Mutating a nanobody against the ubiquitin-like domain of Dsk2

The target is the ubiquitin-like domain of Saccharomyces cerevisiae Dsk2: MSLNIHIKSGQDKWEVNVAPESTVLQFKEAINKANGIPVANQRLIYSGKILKDDQTVESYHIQDGHSVHLVKSQPK

The starting nanobody, numbered sequentially rather than by an antibody scheme, is: EVQLLESGGGEVQPGGSLRLSCAASGFLIFLRAMSWYRQAPGKQREWVSTILDDGSTVYAESVKGRFTISRDNAKNTLYLQMSSLRAEDTAVYYCAADFDYGGSGPNRIYWGQGTLVTVKP

All structures and binding changes here are computed predictions, not laboratory measurements.

In the binder, Arg32 has no steady target contact, and Asp98 hydrogen bonds to the backbone of target Ile50. With Arg32 to Glu and Asp98 to Gln, is the binder predicted to hold on more firmly? Yes, and this variant becomes the running best. Gln98 keeps that bond, adds one to the backbone of target Gly48 and rests against target Lys49 and Ile50. Glu32 makes no steady contact, so the longer, neutral amide may be what helps, though neither mutation is tested alone.

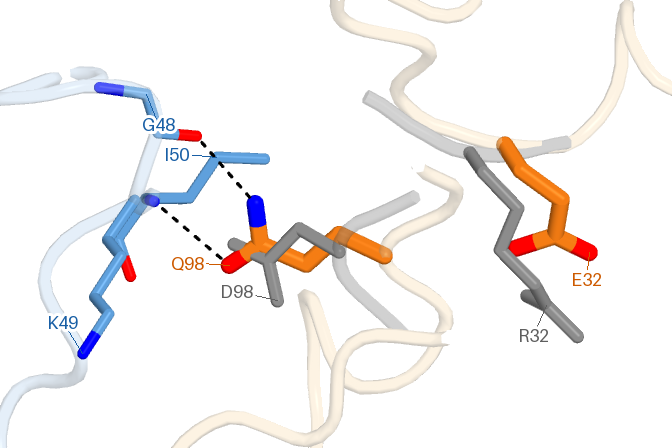
Asp98 to Gln and Arg32 to Glu are shown with old side chains gray, new ones orange, and target Gly48, Lys49 and Ile50 blue. These views use one predicted model apiece and draw its polar contacts as dashes; some don't hold up in repeat predictions, and the text doesn't count them.

Binder Tyr101 grazes target Arg43 and Ile50. The backbones of binder Ser104 and Gly105 hydrogen bond to target Lys52, and Gly105 also bonds to target Asp54. Would Tyr101 to Phe, Ser104 to Lys and Gly105 to Ala hurt the predicted grip? Yes, severely. The new residues only brush the target and those backbone bonds vanish, suggesting that this loop, CDR3, no longer sits closely.

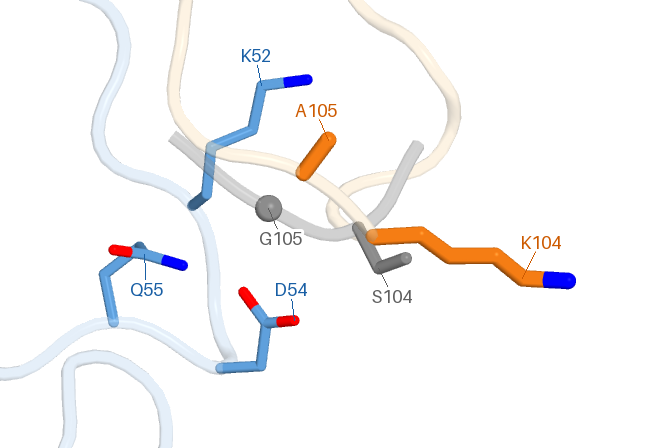
Gly105 to Ala and Ser104 to Lys appear with target Lys52, Asp54 and Gln55.

Binder Met34 and Asp54 have no steady target contact, while the Ser104 backbone bonds to target Lys52. Is a variant with Met34 to Leu, Asp54 to Ser and Ser104 to Tyr expected to keep, gain or lose binding? It is likely to gain, and it becomes the running best. Tyr104 lies against target Asp54, Ser54 grazes target Arg43, and binder Asp100 settles against target Lys52, although binder Asn107 loses hydrogen bonds. The added packing may help, but no single mutation can take the credit.

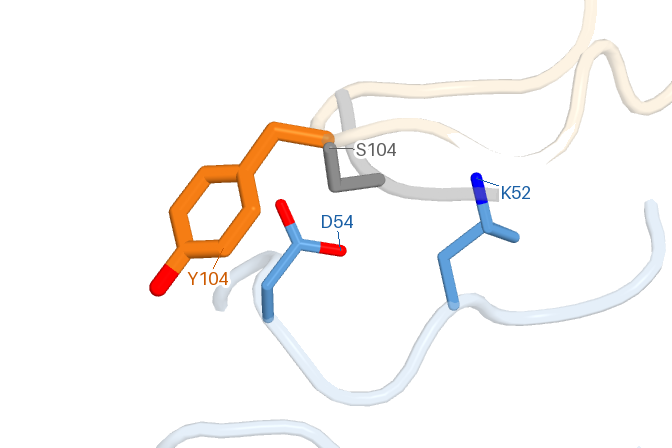
Ser104 to Tyr appears with target Lys52 and Asp54.

Binder Ser54 grazes target Arg43, Phe99 has no steady contact, and Pro106 skims target Lys52, Gln55 and Tyr60. Can a variant with Ser54 to Tyr, Phe99 to Ile and Pro106 to Gly out-bind the running best? No, it is predicted to fall far short. Tyr54 makes only glancing contact, while binder Asp100 loses its packing against target Lys52 and binder Gly105 its bond to target Asp54, perhaps because the loop loosens.

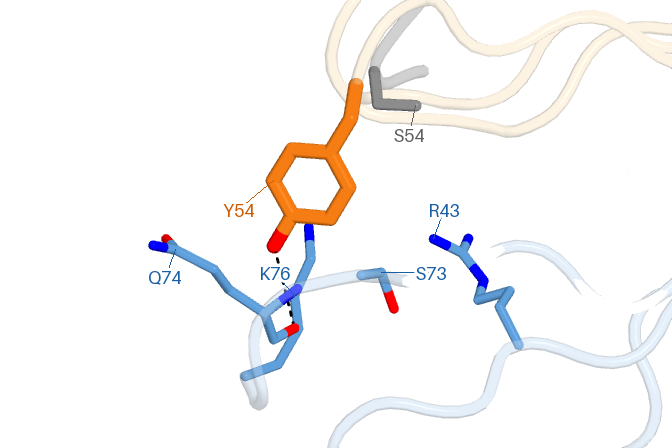
Ser54 to Tyr appears with target Arg43, Ser73, Gln74 and Lys76.

Binder Ser56 brushes target Val71, the Tyr59 backbone bonds to target His69, and Asn107 leans on target Lys52. With Ser56 to Tyr, Tyr59 to Phe and Asn107 to Asp, would the modelled hold be firmer? No, much less firm. Tyr56 packs against target Val71 and Asp107 forms a salt bridge with Lys52. These gains apparently cannot offset the losses, which include binder Gln98's bond to target Gly48 and binder Asp100's packing.

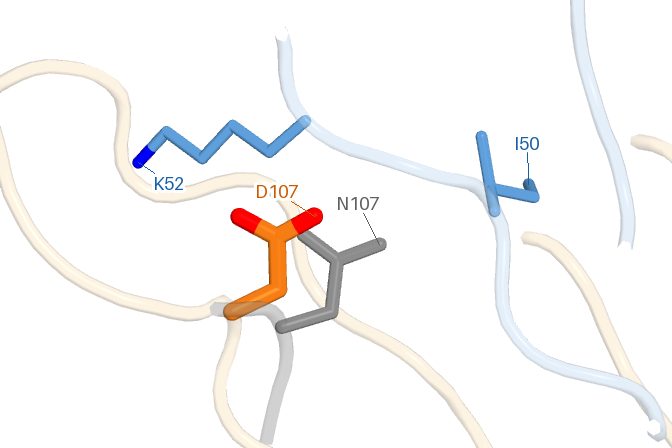
Asn107 to Asp appears with target Ile50 and Lys52.

Binder Thr50 grazes target Gly48, Leu52 nestles among target Arg43, Ile45, Ile50 and Val71, and Gly105 bonds to target Lys52 and Asp54. Would Thr50 to Leu, Leu52 to Arg and Gly105 to Tyr weaken predicted binding? Yes, greatly. The variant cannot be placed reliably, so its contacts are unknown. A positive charge on a greasy patch beside target Arg43 is one plausible cause.

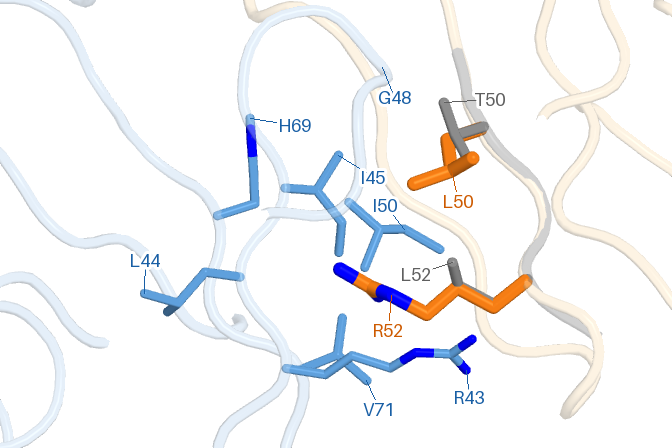
Leu52 to Arg and Thr50 to Leu are overlaid on the earlier pose, with target residues including Arg43, Ile45, Gly48, Ile50 and Val71.

Binder Val58 rests on target His69, the Tyr59 backbone bonds to that histidine, and Asp100 packs and forms a salt bridge with target Lys52. Should Val58 to Ile, Tyr59 to Ser and Asp100 to Ile keep, gain or lose binding? They are expected to lose it. Ile58 adds contact with target Ile45 and Ile100 meets target Ile50, but the backbone bond and salt bridge disappear. Extra hydrophobic contact seems a poor exchange for them.

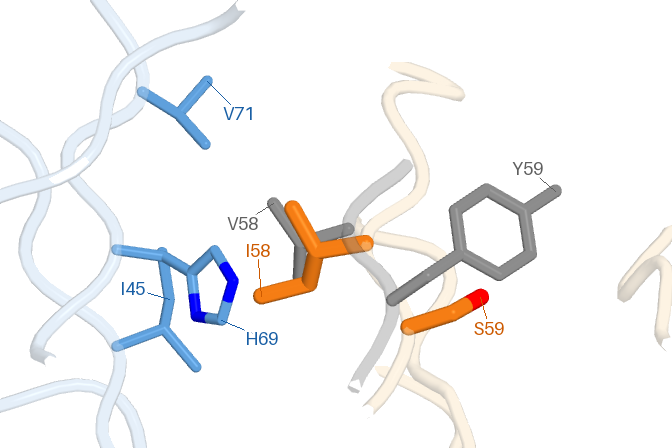
Val58 to Ile and Tyr59 to Ser appear with target Ile45, His69 and Val71.

Can Val58 to Gly alone, which removes the binder side chain resting on target His69, out-bind the running best? No, predicted binding falls far short, and no reliable pose emerges. Valine probably supplies needed packing, and its branched side chain may also steady the binder's own strand.

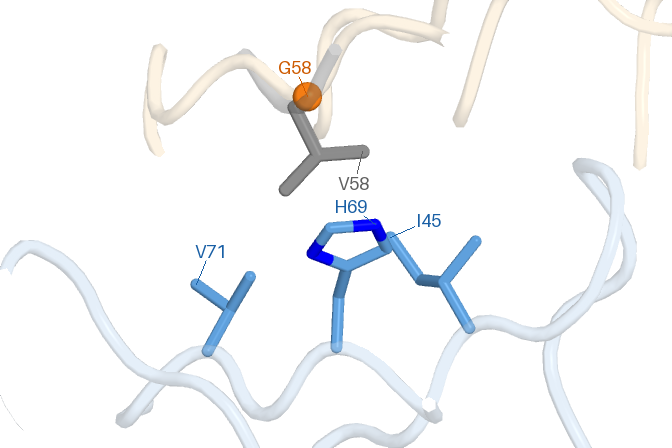
Val58 to Gly appears with target Ile45, His69 and Val71.

Binder Val58 contacts target His69, Pro106 skims target Lys52, Gln55 and Tyr60, and Asn107 leans on that lysine. Would Val58 to Glu, Pro106 to Leu and Asn107 to Tyr give a firmer computed hold? No, a far weaker one. With no trustworthy pose, contacts cannot explain the result, though a charge in place of valine is a reasonable suspect.

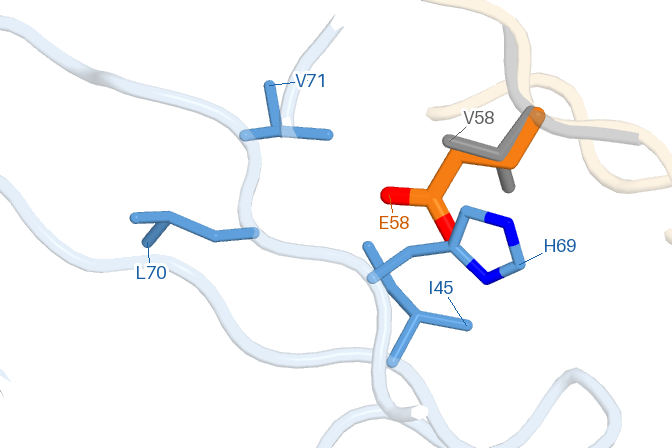
Val58 to Glu is overlaid on the earlier pose, with target Ile45, His69, Leu70 and Val71.

Binder Tyr59 bonds through its backbone to target His69, and Asn107 touches target Lys52. Would Tyr59 to Phe and Asn107 to Asp hurt the predicted grip with binder Ser56 left alone? Yes, badly. Phe59 keeps the backbone bond and Asp107 gains a salt bridge to Lys52, but binder Gln98 again loses its bond to target Gly48, and binder Asp100 its packing. Asp107 may compete with Asp100 for the lysine, although the missing tyrosine hydroxyl could also matter.

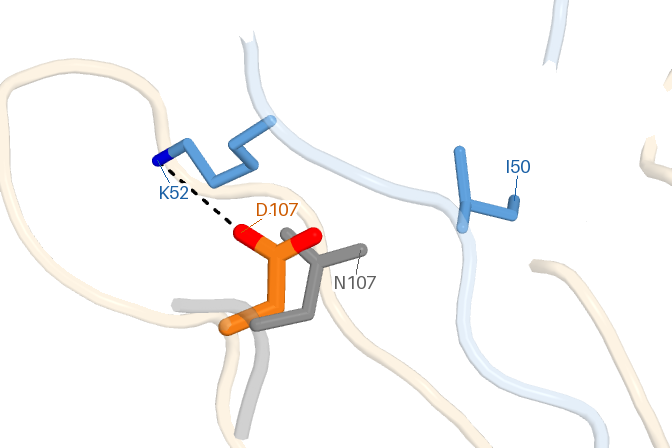
Asn107 to Asp is drawn beside target Ile50 and Lys52.

Binder Pro106 only skims target Lys52, Gln55 and Tyr60. Is Pro106 to Gly alone expected to keep, gain or lose binding? It is likely to lose a great deal. As in the earlier variant with this mutation, binder Asp100 loses its packing and binder Gly105 its bond to target Asp54. The rigid proline probably holds its neighbours in place.

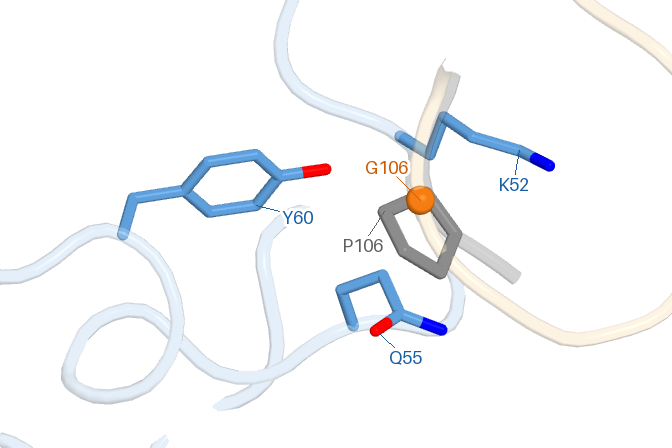
Pro106 to Gly appears with target Lys52, Gln55 and Tyr60.

Binder Ile29, in CDR1, has no steady target contact. Can Ile29 to Ser out-bind the running best? Yes, it is predicted to, and it is carried forward. Ser29 makes no steady contact either, but binder Glu32 now forms a salt bridge with target Arg43 and packs against target Ile50, while binder Gly103 loses a backbone bond to target Lys52. The benefit seems indirect, perhaps through a resettling of CDR1.

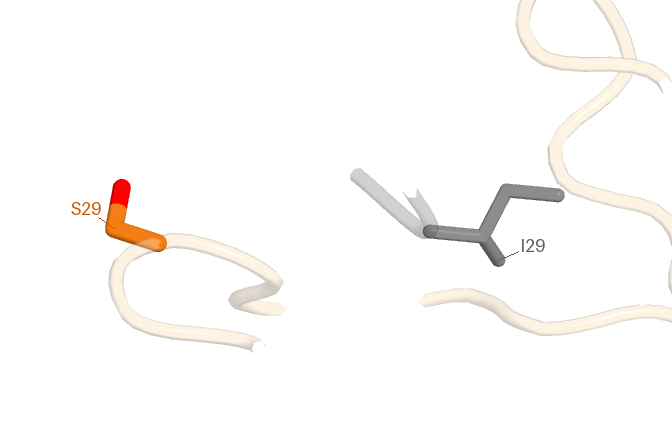
Ile29 to Ser is shown with the old binder overlaid on the new pose and no target residue near enough to draw.

Binder Gln98 bonds to the backbones of target Gly48 and Ile50, and Tyr104 lies against target Asp54. With Gln98 to Glu and Tyr104 to Ser, would the modelled hold be firmer? No, about the same, so the running best stays. Glu98 keeps its packing and the Ile50 bond but not the Gly48 bond, and Ser104 merely brushes Asp54. A new hydrogen bond from binder Asn107 to target Lys52 may compensate.

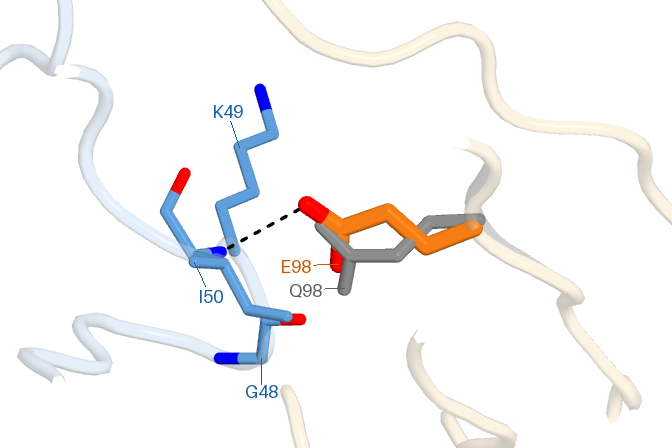
Gln98 to Glu appears with target Gly48, Lys49 and Ile50.

Binder Leu52 sits among target Arg43, Ile45, Ile50 and Val71, Tyr104 meets target Asp54, and Pro106 skims the surface around target Lys52. Would Leu52 to Trp, Tyr104 to Phe and Pro106 to Arg hurt predicted binding? Yes, sharply. Trp52 reaches the same partners, but Phe104 hardly touches and Arg106 has no steady contact. Binder Glu32 switches from target Arg43 to Lys52, and binder Tyr37 from target Ser47 to Gly48. The bulkier ring, the lost proline or both may shift the fit.

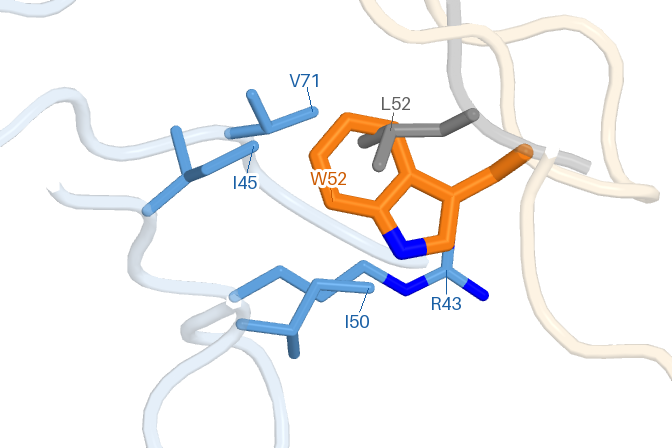
Leu52 to Trp appears with target Arg43, Ile45, Ile50 and Val71.

Binder Tyr59 now only grazes target His69, Gly105 bonds to target Lys52 and Asp54, and Pro106 touches lightly nearby. Should Tyr59 to His, Gly105 to Ser and Pro106 to Ala keep, gain or lose binding? They are expected to lose it. His59 still grazes His69, but Ser105 loses the backbone bonds and binder Tyr104 its packing. The loop's shape may depend on the glycine and proline together.

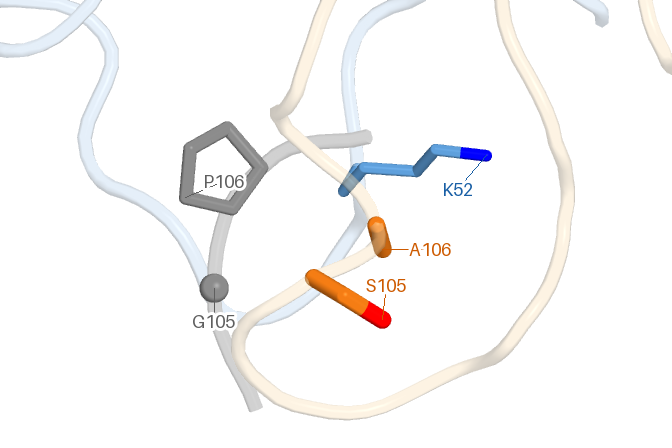
Gly105 to Ser and Pro106 to Ala appear with target Lys52, the old binder overlaid on the new pose.

Binder Ala33 brushes target Ile50, and Tyr104 rests on target Asp54. Can Ala33 to Gly with Tyr104 to Ser out-bind the running best? No, the prediction is a tie, and neither is kept. Gly33 still brushes Ile50, Ser104 only grazes Asp54, and binder Glu32 stops packing against Ile50. The tyrosine's packing again looks dispensable.

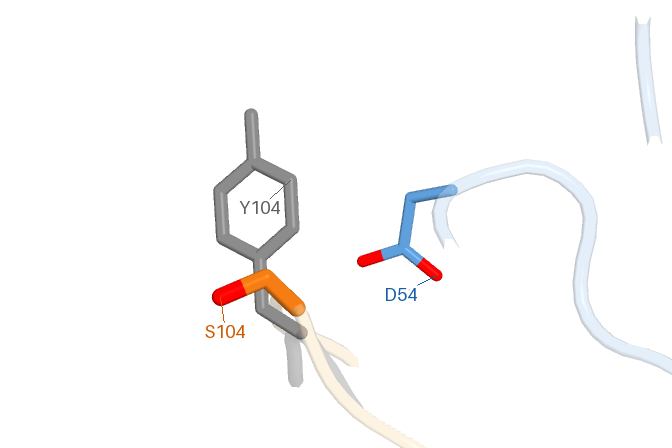
Tyr104 to Ser appears with target Asp54.

Binder Leu52 fits against target Arg43, Ile45, Ile50 and Val71. Would Leu52 to Gln alone give a firmer predicted hold? No, a much weaker one. Gln52 hydrogen bonds to Arg43 and still meets Ile45, but no longer packs against Ile50 or Val71, and binder Gln98 and Gly105 lose bonds too. A polar amide apparently cannot replace leucine on this hydrophobic patch.

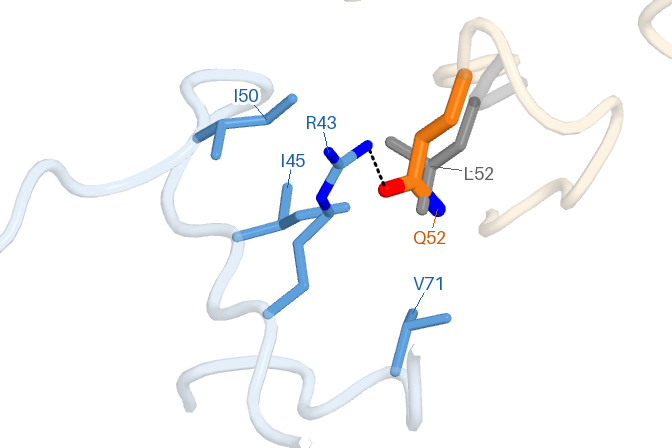
Leu52 to Gln appears with target Arg43, Ile45, Ile50 and Val71.

Binder Gly103 lightly touches target Lys52. Would Gly103 to Glu hurt the grip? No, binding is expected to hold steady, and the running best stays. Glu103 also just grazes the lysine and forms no salt bridge, probably because it faces solvent.

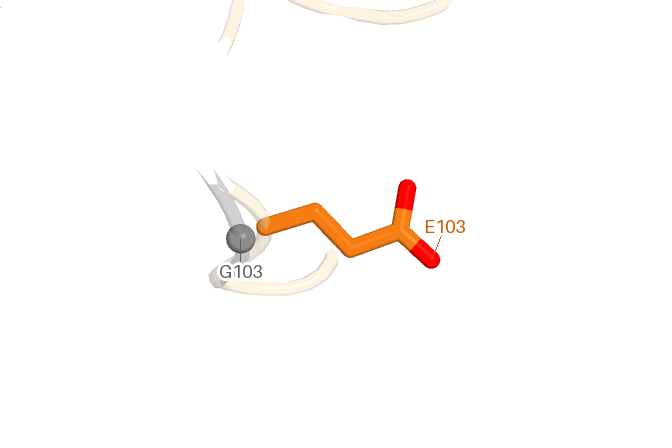
Gly103 to Glu is shown with no target residue near enough to draw.

The overall best design carries Ile29 to Ser, Arg32 to Glu, Met34 to Leu, Asp54 to Ser, Asp98 to Gln and Ser104 to Tyr, and is predicted to bind far better than the start: EVQLLESGGGEVQPGGSLRLSCAASGFLSFLEALSWYRQAPGKQREWVSTILDSGSTVYAESVKGRFTISRDNAKNTLYLQMSSLRAEDTAVYYCAAQFDYGGYGPNRIYWGQGTLVTVKP

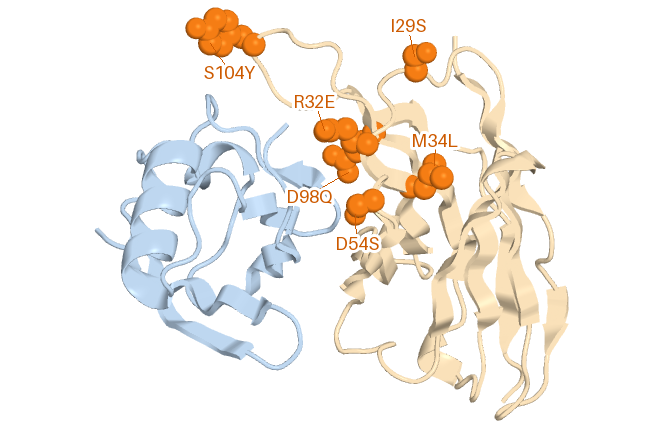
The final complex shows the target pale blue, the binder pale orange and the side chains that differ from the start as orange spheres.

The predictions favor medium-sized hydrophobic side chains at the centre of the interface, with binder Leu52 on target Ile45, Ile50 and Val71, and binder Val58 on target His69. The binder's framework aromatics Tyr37 and Trp47, never mutated here, lie against target Ser47. Around this core, acids meet the target's basic residues: binder Glu32 and Asp53 pair with target Arg43, binder Glu61 with target Lys8, and binder Asp100 with target Lys52.

In the binder's CDR3, the predictions favor a long polar side chain at 98 that reaches the target backbone, proline at 106 and probably glycine at 105. Positions 103 and 104 are more forgiving, and serine at 29 in CDR1 helps without steady contact. They disfavor a polar residue at binder position 52 and glycine at 58 or 106. Less certainly, since these mutations come only in combinations, they disfavor bulk or charge at 52, charge at 58, and replacing Tyr59 or Asn107. A new salt bridge or hydrogen bond is no assurance of better predicted binding when it disturbs the contacts already there.